# A nanobody against a helix and its neighbouring loops on a RidA family protein

An isoleucine sits among acidic side chains on a helix of this RidA family protein, just ahead of a loop carrying an arginine and a threonine. A series of nanobody variants was ranked against that site. All structures and effects on binding were computed rather than measured, and they may be mistaken.

Target sequence: MIERQQTKQRMSRIVKHNGTIYLCGQVCADATKDITEQTQTMLDKVDELLIEAGSSRTSILSATIYVKSMAEHFAAMNAVWDAWIPEGHAPARACVEASMAREALLVEISVIAAEN

Starting nanobody: QVQLQESGGGLVQPGSSLRLSCAASGFTFDDYYMHWVRQAPGKGPEWVSIITSKGRVTNYATSVKGRFSISRDNPSKTLYLQMNSLRPEDSAVYYCARDIIRHGGGLLSVEGVDYRGQGTQVTVSS

Predicted structure:
């Protein structure tokens, strides 16, 4: 019933249950880069996990975006997000300020998607 | 201008293997996810497989999973499909396809791809 992919000691990167896919939190590929590049590489990694799980951008149900500073990062993050989301397929989204696991991380995302 | 040219099809017996190739030009191949699509006579197109731009992640239609393997060689701008254990129901024209989205995408369906080549015919005679 529950399928787990890429399972590690502390978490699975993909969990599937009843046609719903839960991805572990995703962050950028290179935390030395600015918010635009951190957001883009973070979303690239979301794309790859969605494909591995049998899903896609148009099947995202819920996205929670964490930014380090709303004042500094929200507008630039949204510019990348708005270009990434297919027209008419925006998920239920929240964006909030949070401290992340490493100081250099400016953005993180938690995604729930439907199977294609 | 985008060009995709498929080759490697043929007439084979059930259980045989074939390797399809697709030569790409006219766009930055390394930036795109690539797909294979097939179309059998009298049927609509069917999505077959996807590979991400750097080749790290692949996925397949249920009907071919475990038998087909997609790969790419970015230096030569070439996409491949290794087809093993071929069945009569695999008979179709096979098309190489580019994802409609640069630097990502990943729809696992024909709606998310742009295929422009003539395709290559695979016929598996029973």
């Amino acid at each position: 019933m529950i399928e787990r992919q890429q399972t590690k000691q502390r978490m699975s990167r993909i969990v599937k249950h009843n046609g719903t896919i839960y991805l572990c939190g995703q962050v950028c590929a290179d935390a030395t880069k600015d918010i635009t590049e951190q957001t883009q590489t973070m979303l690239d990694k979301v794309d790859e996990l969605l494909i591995e799980a049998g899903s896609s951008r148009t099947s995202i149900l819920s996205a929670t975006i964490y930014v380090k500073s709303m004042a500094e990062h929200f507008a630039a993050m949204n510019a990348v997000w708005d270009a990434w989301i297919p027209e008419g397929h925006a998920p239920a989204r929240a964006c909030v300020e949070a401290s992340m696991a490493r100081e250099a991380l400016l953005v993180e995302i938690s995604v729930i998607a439907a199977e294609n | 201008q985008v060009q995709l040219q498929e080759s490697g099809g043929g007439l084979v017996q059930p259980g045989s293997s074939l390797r399809l190739s697709c030569a790409a030009s006219g766009f930055t191949f390394d930036d795109y996810y690539m797909h294979w699509v097939r179309q059998a006579p009298g049927k609509g197109p069917e999505w077959v497989s996807i590979i991400t731009s750097k080749g790290r992640v692949t996925n397949y239609a249920t009907s071919v999973k475990g038998r087909f393997s997609i790969s790419r060689d970015n230096p030569s701008k070439t996409l491949y499909l290794q087809m093993n254990s071929l069945r009569p129901e695999d008979s179709a024209v096979y098309y190489c396809a580019r994802d409609i989205i640069r630097h990502g995408g990943g729809l696992l369906s024909v709606e998310g791809v742009d295929y422009r080549g003539q395709g290559t015919q695979v016929t598996v005679s029973s």

Numbering runs sequentially along each chain, without an antibody scheme, and every mutation is in the nanobody. At the start, its Tyr33 in CDR1 and Ile50 and Val57 in CDR2 surrounded target Ile51, while CDR3 lay along the adjoining loop. Each design was built on the best so far, called the baseline, and compared with it.

## CDR3 and CDR2 along the site

The first design changed Gly104 to Arg and Leu108 to Asp. The glycine had grazed target Asp47 and Arg57, and the leucine had rested on target Gly54. Predicted affinity decreased sharply, and no reliable pose emerged. Placing a positive charge near Arg57 or replacing a greasy contact with an acid could each have been responsible.

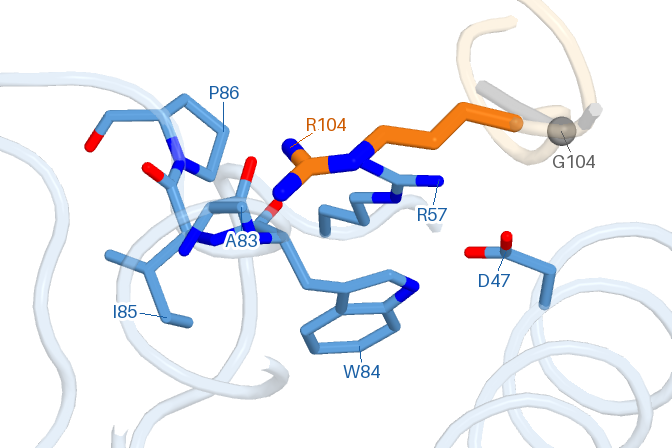
Gly104 to Arg, overlaid on the baseline pose near target Asp47 and Arg57, with the old residue gray, the new one orange and the target blue. Here and below, any dashes link polar atoms that lie close in one sampled model; only those that persist from model to model count as bonds in the text.

Next came Arg56 to Phe, Val57 to Lys and Gly104 to Gln. Arg56 had formed a salt bridge with target Glu48, Val57 had touched target Glu48, Ile51 and Glu52, and Gly104 had skimmed target Asp47 and Arg57. The modelled interaction got much weaker. Without a dependable structure, lost charge pairing and disturbed packing are only possible explanations.

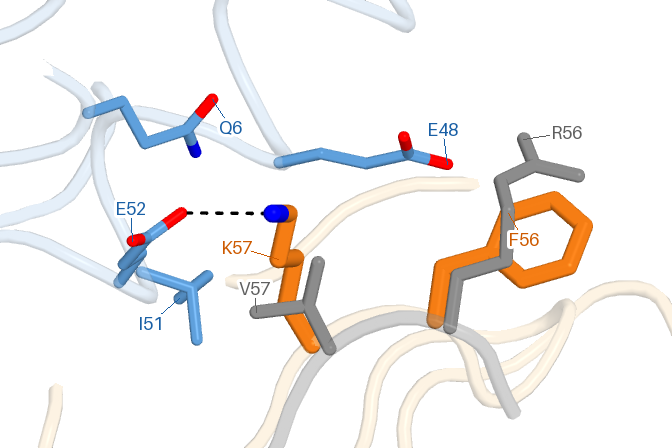
Val57 to Lys and Arg56 to Phe, with target Glu48, Ile51 and Glu52.

## Around target Ile51, Arg57 and Thr58

Another design paired Tyr33 to Arg with Ile101 to Leu. The old side chains had leaned on target Ile51 and Arg57, respectively. It was predicted to bind better and became the baseline.

Arg33 kept the Ile51 contact and added a salt bridge to target Asp47, though it sat near the like charge of target Arg57. Leu101 met target Pro86, and the backbone of binder Gly105 gained hydrogen bonding to target Thr58. Either the new charge pair or a better seated CDR3 may have helped.

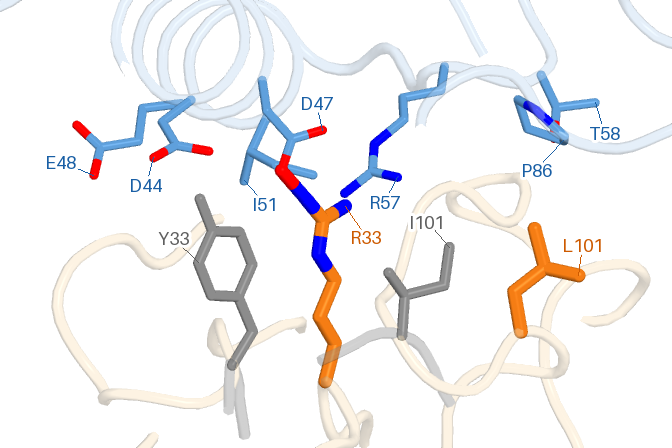
Tyr33 to Arg and Ile101 to Leu, with target Asp47, Ile51, Arg57 and Pro86.

Leu101 to Ile was then combined with Gly106 to Leu. Leu101 had lain against target Pro86, while Gly106 had only brushed target Ser56 and Thr58. The pair was predicted to be very harmful, leaving the nanobody's placement uncertain. Isoleucine branches closer to the backbone than leucine and may have fitted this loop arrangement poorly, but neither mutation was tested alone.

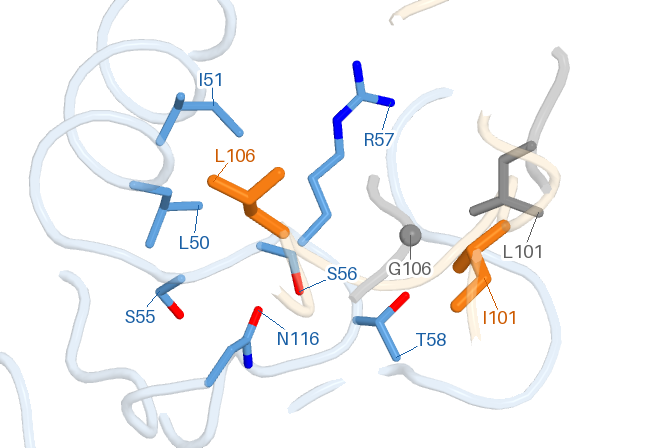
Leu101 to Ile and Gly106 to Leu, overlaid on the baseline pose near target Ser56, Arg57 and Thr58.

Gly104 to Glu and Gly105 to Arg altered adjacent CDR3 positions. The first had lightly touched target Arg57, and the second had hydrogen bonded through its backbone to target Thr58. Predicted binding was far worse, with no trustworthy pose. Glycine permits tight turns and close backbone approaches, which long side chains may have prevented.

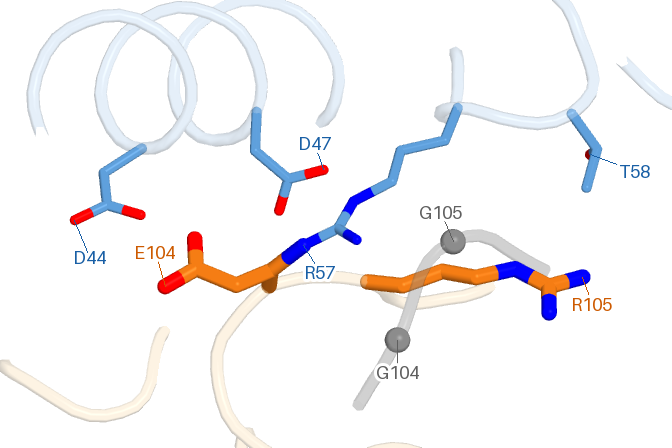
Gly105 to Arg and Gly104 to Glu, with target Asp47, Arg57 and Thr58.

## From target Glu48 across to Asn116

In CDR2, Arg56 to Tyr accompanied Asn59 to His. Arg56 had paired with target Glu48, and Asn59 had hydrogen bonded to the backbone of target Ile51. Predicted affinity fell steeply, and the complex could not be modelled with confidence. The rings may have been unable to reproduce the geometry of those polar contacts.

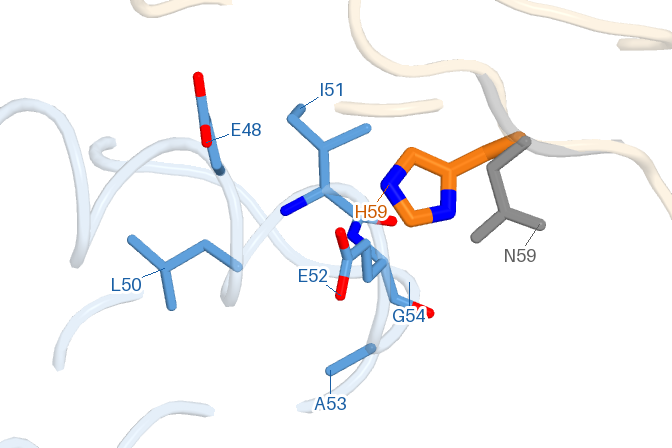
Asn59 to His, overlaid on the baseline pose near target Ile51 and Glu52.

The following design carried Asp31 to Arg, Arg33 to Tyr and Leu108 to Tyr. Asp31 had no lasting contact, and Arg33 had engaged target Asp47 and Ile51. Leu108 had nestled against target Gly54, Ser55 and Asn116, with a backbone hydrogen bond to the last. The modelled interaction became far weaker and lacked a convincing pose. Since the starting nanobody had accommodated Tyr33, suspicion falls more on the other mutations, perhaps on the ring at position 108.

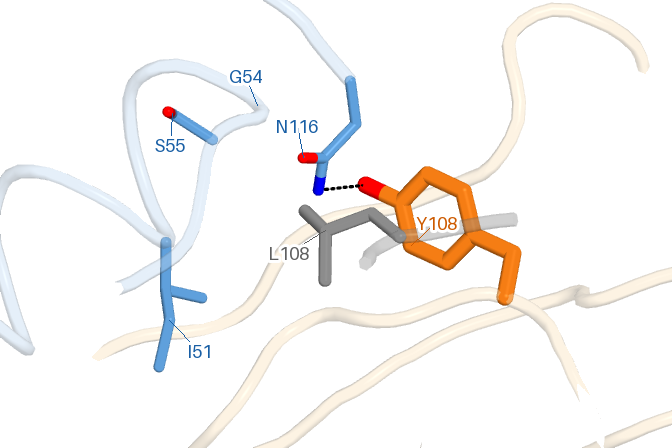
Leu108 to Tyr, with target Gly54, Ser55 and Asn116.

Leu101 to Ile and Gly106 to Leu returned, now with Arg102 to Lys. Leu101 had contacted target Pro86, Gly106 had skirted target Ser56 and Thr58, and Arg102 had no consistent partner. This design was predicted to bind much worse. Its placement was unresolved, so the lysine evidently did not rescue the other two mutations.

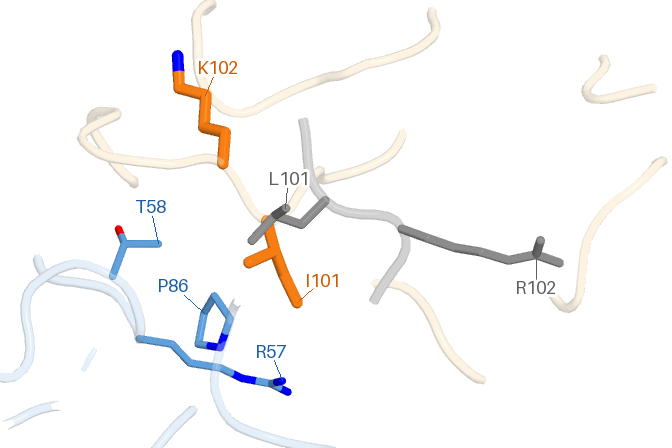
Leu101 to Ile and Arg102 to Lys, with target Arg57, Thr58 and Pro86.

Arg56 to Leu and Leu107 to Glu replaced the salt bridge partner of target Glu48 and a side chain resting on target Thr58. Predicted affinity decreased. Leu56 found no steady contact, and Glu107 lay against target Asn116 instead. Losing a polar partner for Glu48 plausibly cost something, as might giving up the packing against Thr58.

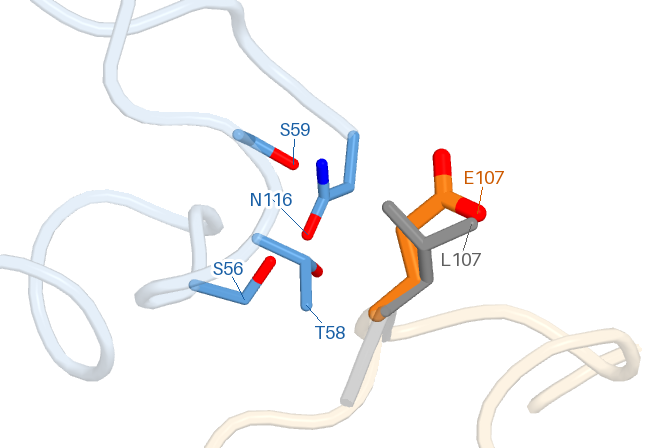
Leu107 to Glu, with target Ser56, Thr58, Ser59 and Asn116.

## The helix face and the loop backbone

The next design brought together Arg33 to Tyr, Arg102 to Lys and Gly106 to Leu. Arg33 had contacted target Asp47 and Ile51 close to target Arg57, Arg102 had no regular contact, and Gly106 had just reached target Ser56 and Thr58. The modelled interaction got stronger, and all three mutations entered the baseline.

Tyr33 covered Ile51, and Lys102 grazed Arg57. Leu106 pressed against target Thr58 and Pro86 while its backbone hydrogen bonded to Ser56 and Thr58. Binder Thr52 gained contact with the helix, although Leu101 lost Pro86. Relief of charge repulsion and the new loop contacts may have outweighed the lost salt bridge. Each of these mutations had appeared in a much poorer design, so their companions clearly mattered.

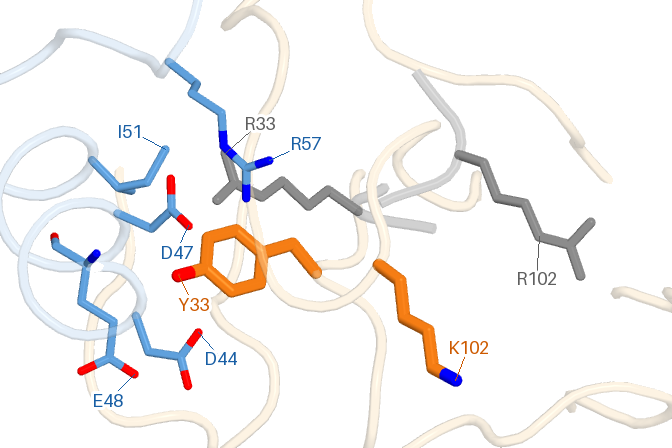
Arg33 to Tyr and Arg102 to Lys, with target Asp47, Ile51 and Arg57.

Tyr33 to Gln and Gly104 to Ala followed. The tyrosine had sat on target Ile51, and the glycine had brushed target Asp47 and Arg57. Together they were predicted to be strongly harmful, and no credible pose remained. Glutamine may cover Ile51 less well than tyrosine or the longer arginine, and even a methyl group might strain the turn at position 104.

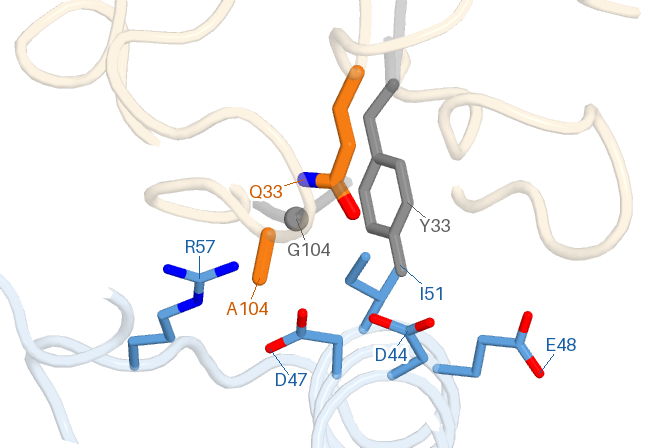
Gly104 to Ala and Tyr33 to Gln, with target Asp47, Ile51 and Arg57.

Val57 to Tyr was tried with Leu106 to Asn. The valine had touched target Ile51 and Glu52, while the leucine had met target Thr58 and Pro86 and made backbone hydrogen bonds to the loop. Computed affinity dropped a long way. There was no secure structure to inspect, but tyrosine might have crowded the helix where the compact valine had fitted.

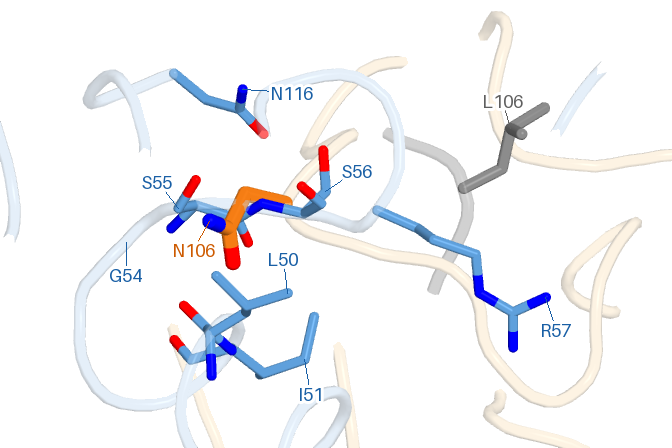
Leu106 to Asn, overlaid on the baseline pose near target Ser55, Ser56 and Arg57.

Another design changed Gly104 to Ile and Gly105 to Tyr. Gly104 had faint contact with target Asp47 and Arg57, and Gly105 had bonded to that arginine backbone to backbone. It was predicted to bind far worse, with no settled placement. As with the charged replacements, the side chains probably interfered with the loop's shape or approach.

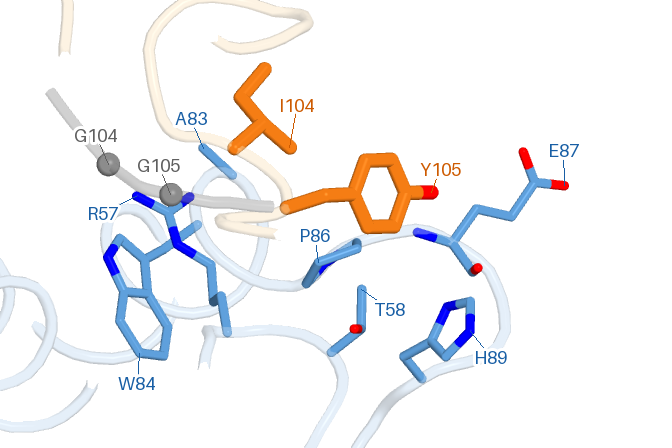
Gly105 to Tyr and Gly104 to Ile, overlaid on the baseline pose near target Arg57, Thr58 and Pro86.

## Near target Glu48 and Pro86

Arg56 to Asn came with Leu106 to Gly. Arg56 had held its salt bridge to target Glu48, and Leu106 had combined packing on target Thr58 and Pro86 with backbone bonds to target Ser56 and Thr58. Predicted affinity increased, making this the baseline.

Asn56 hydrogen bonded to Glu48, and binder Lys54 took over the salt bridge. Gly106 kept the loop hydrogen bonds and added a backbone-to-backbone link with Thr58. Binder Leu101 regained Pro86, and the backbone of binder His103 bonded to target Arg57. The gain could reflect better pairing around Glu48, a closer fitting CDR3, or both.

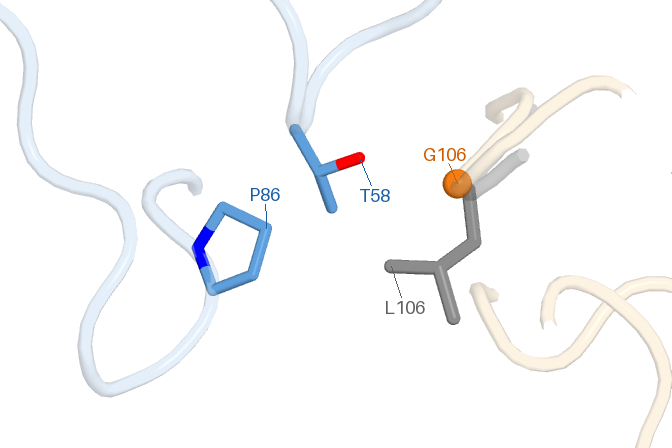
Leu106 to Gly, with target Thr58 and Pro86.

Ile50 to Met and Leu101 to Trp changed two hydrophobic contacts, the first with target Ile51 and the second with target Arg57 and Pro86. The modelled interaction weakened greatly and gave no reliable pose. Tryptophan may have been too large, or flexible methionine a poorer match for Ile51.

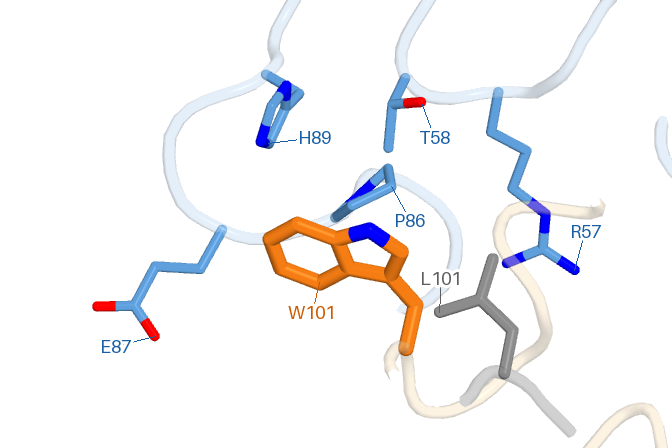
Leu101 to Trp, with target Arg57, Thr58 and Pro86.

## The whole interface

The best design was the one produced by Arg56 to Asn and Leu106 to Gly. It differed from the start only by Asn56, Leu101 and Lys102, yet was predicted to bind far better, with a confidently modelled interface.

Final nanobody: QVQLQESGGGLVQPGSSLRLSCAASGFTFDDYYMHWVRQAPGKGPEWVSIITSKGNVTNYATSVKGRFSISRDNPSKTLYLQMNSLRPEDSAVYYCARDILKHGGGLLSVEGVDYRGQGTQVTVSS

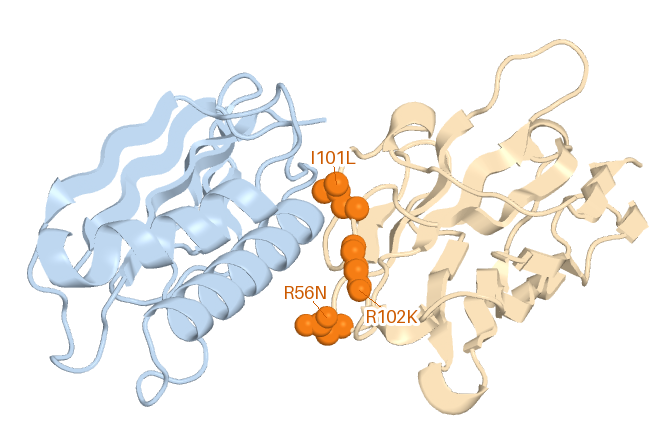
The final complex, with the target pale blue, the nanobody pale orange and side chains that differ from the start as orange spheres.

On the helix, the predictions favor enclosing target Ile51 with binder Tyr33 and the compact Ile50, Thr52 and Val57, while Asn59 bonds to its backbone. For target Glu48 they favor polar partners, here a positive lysine at binder position 54 and a small amide at 56.

Along the loops, they favor binder leucines at 101, against target Arg57 and Pro86, and at 108, against target Gly54, Ser55 and Asn116. Between these, glycines at 104 to 106 appear to let the CDR3 backbone hydrogen bond to target Ser56, Arg57 and Thr58, although position 106 accepted leucine in one setting.

The predictions argue against side chains at binder positions 104 and 105, aromatic rings at 56, 57, 59, 101 or 108, and charges in place of Val57, Leu107 or Leu108. Because the mutations came in groups, these cautions are firmer for the combinations than for any single residue.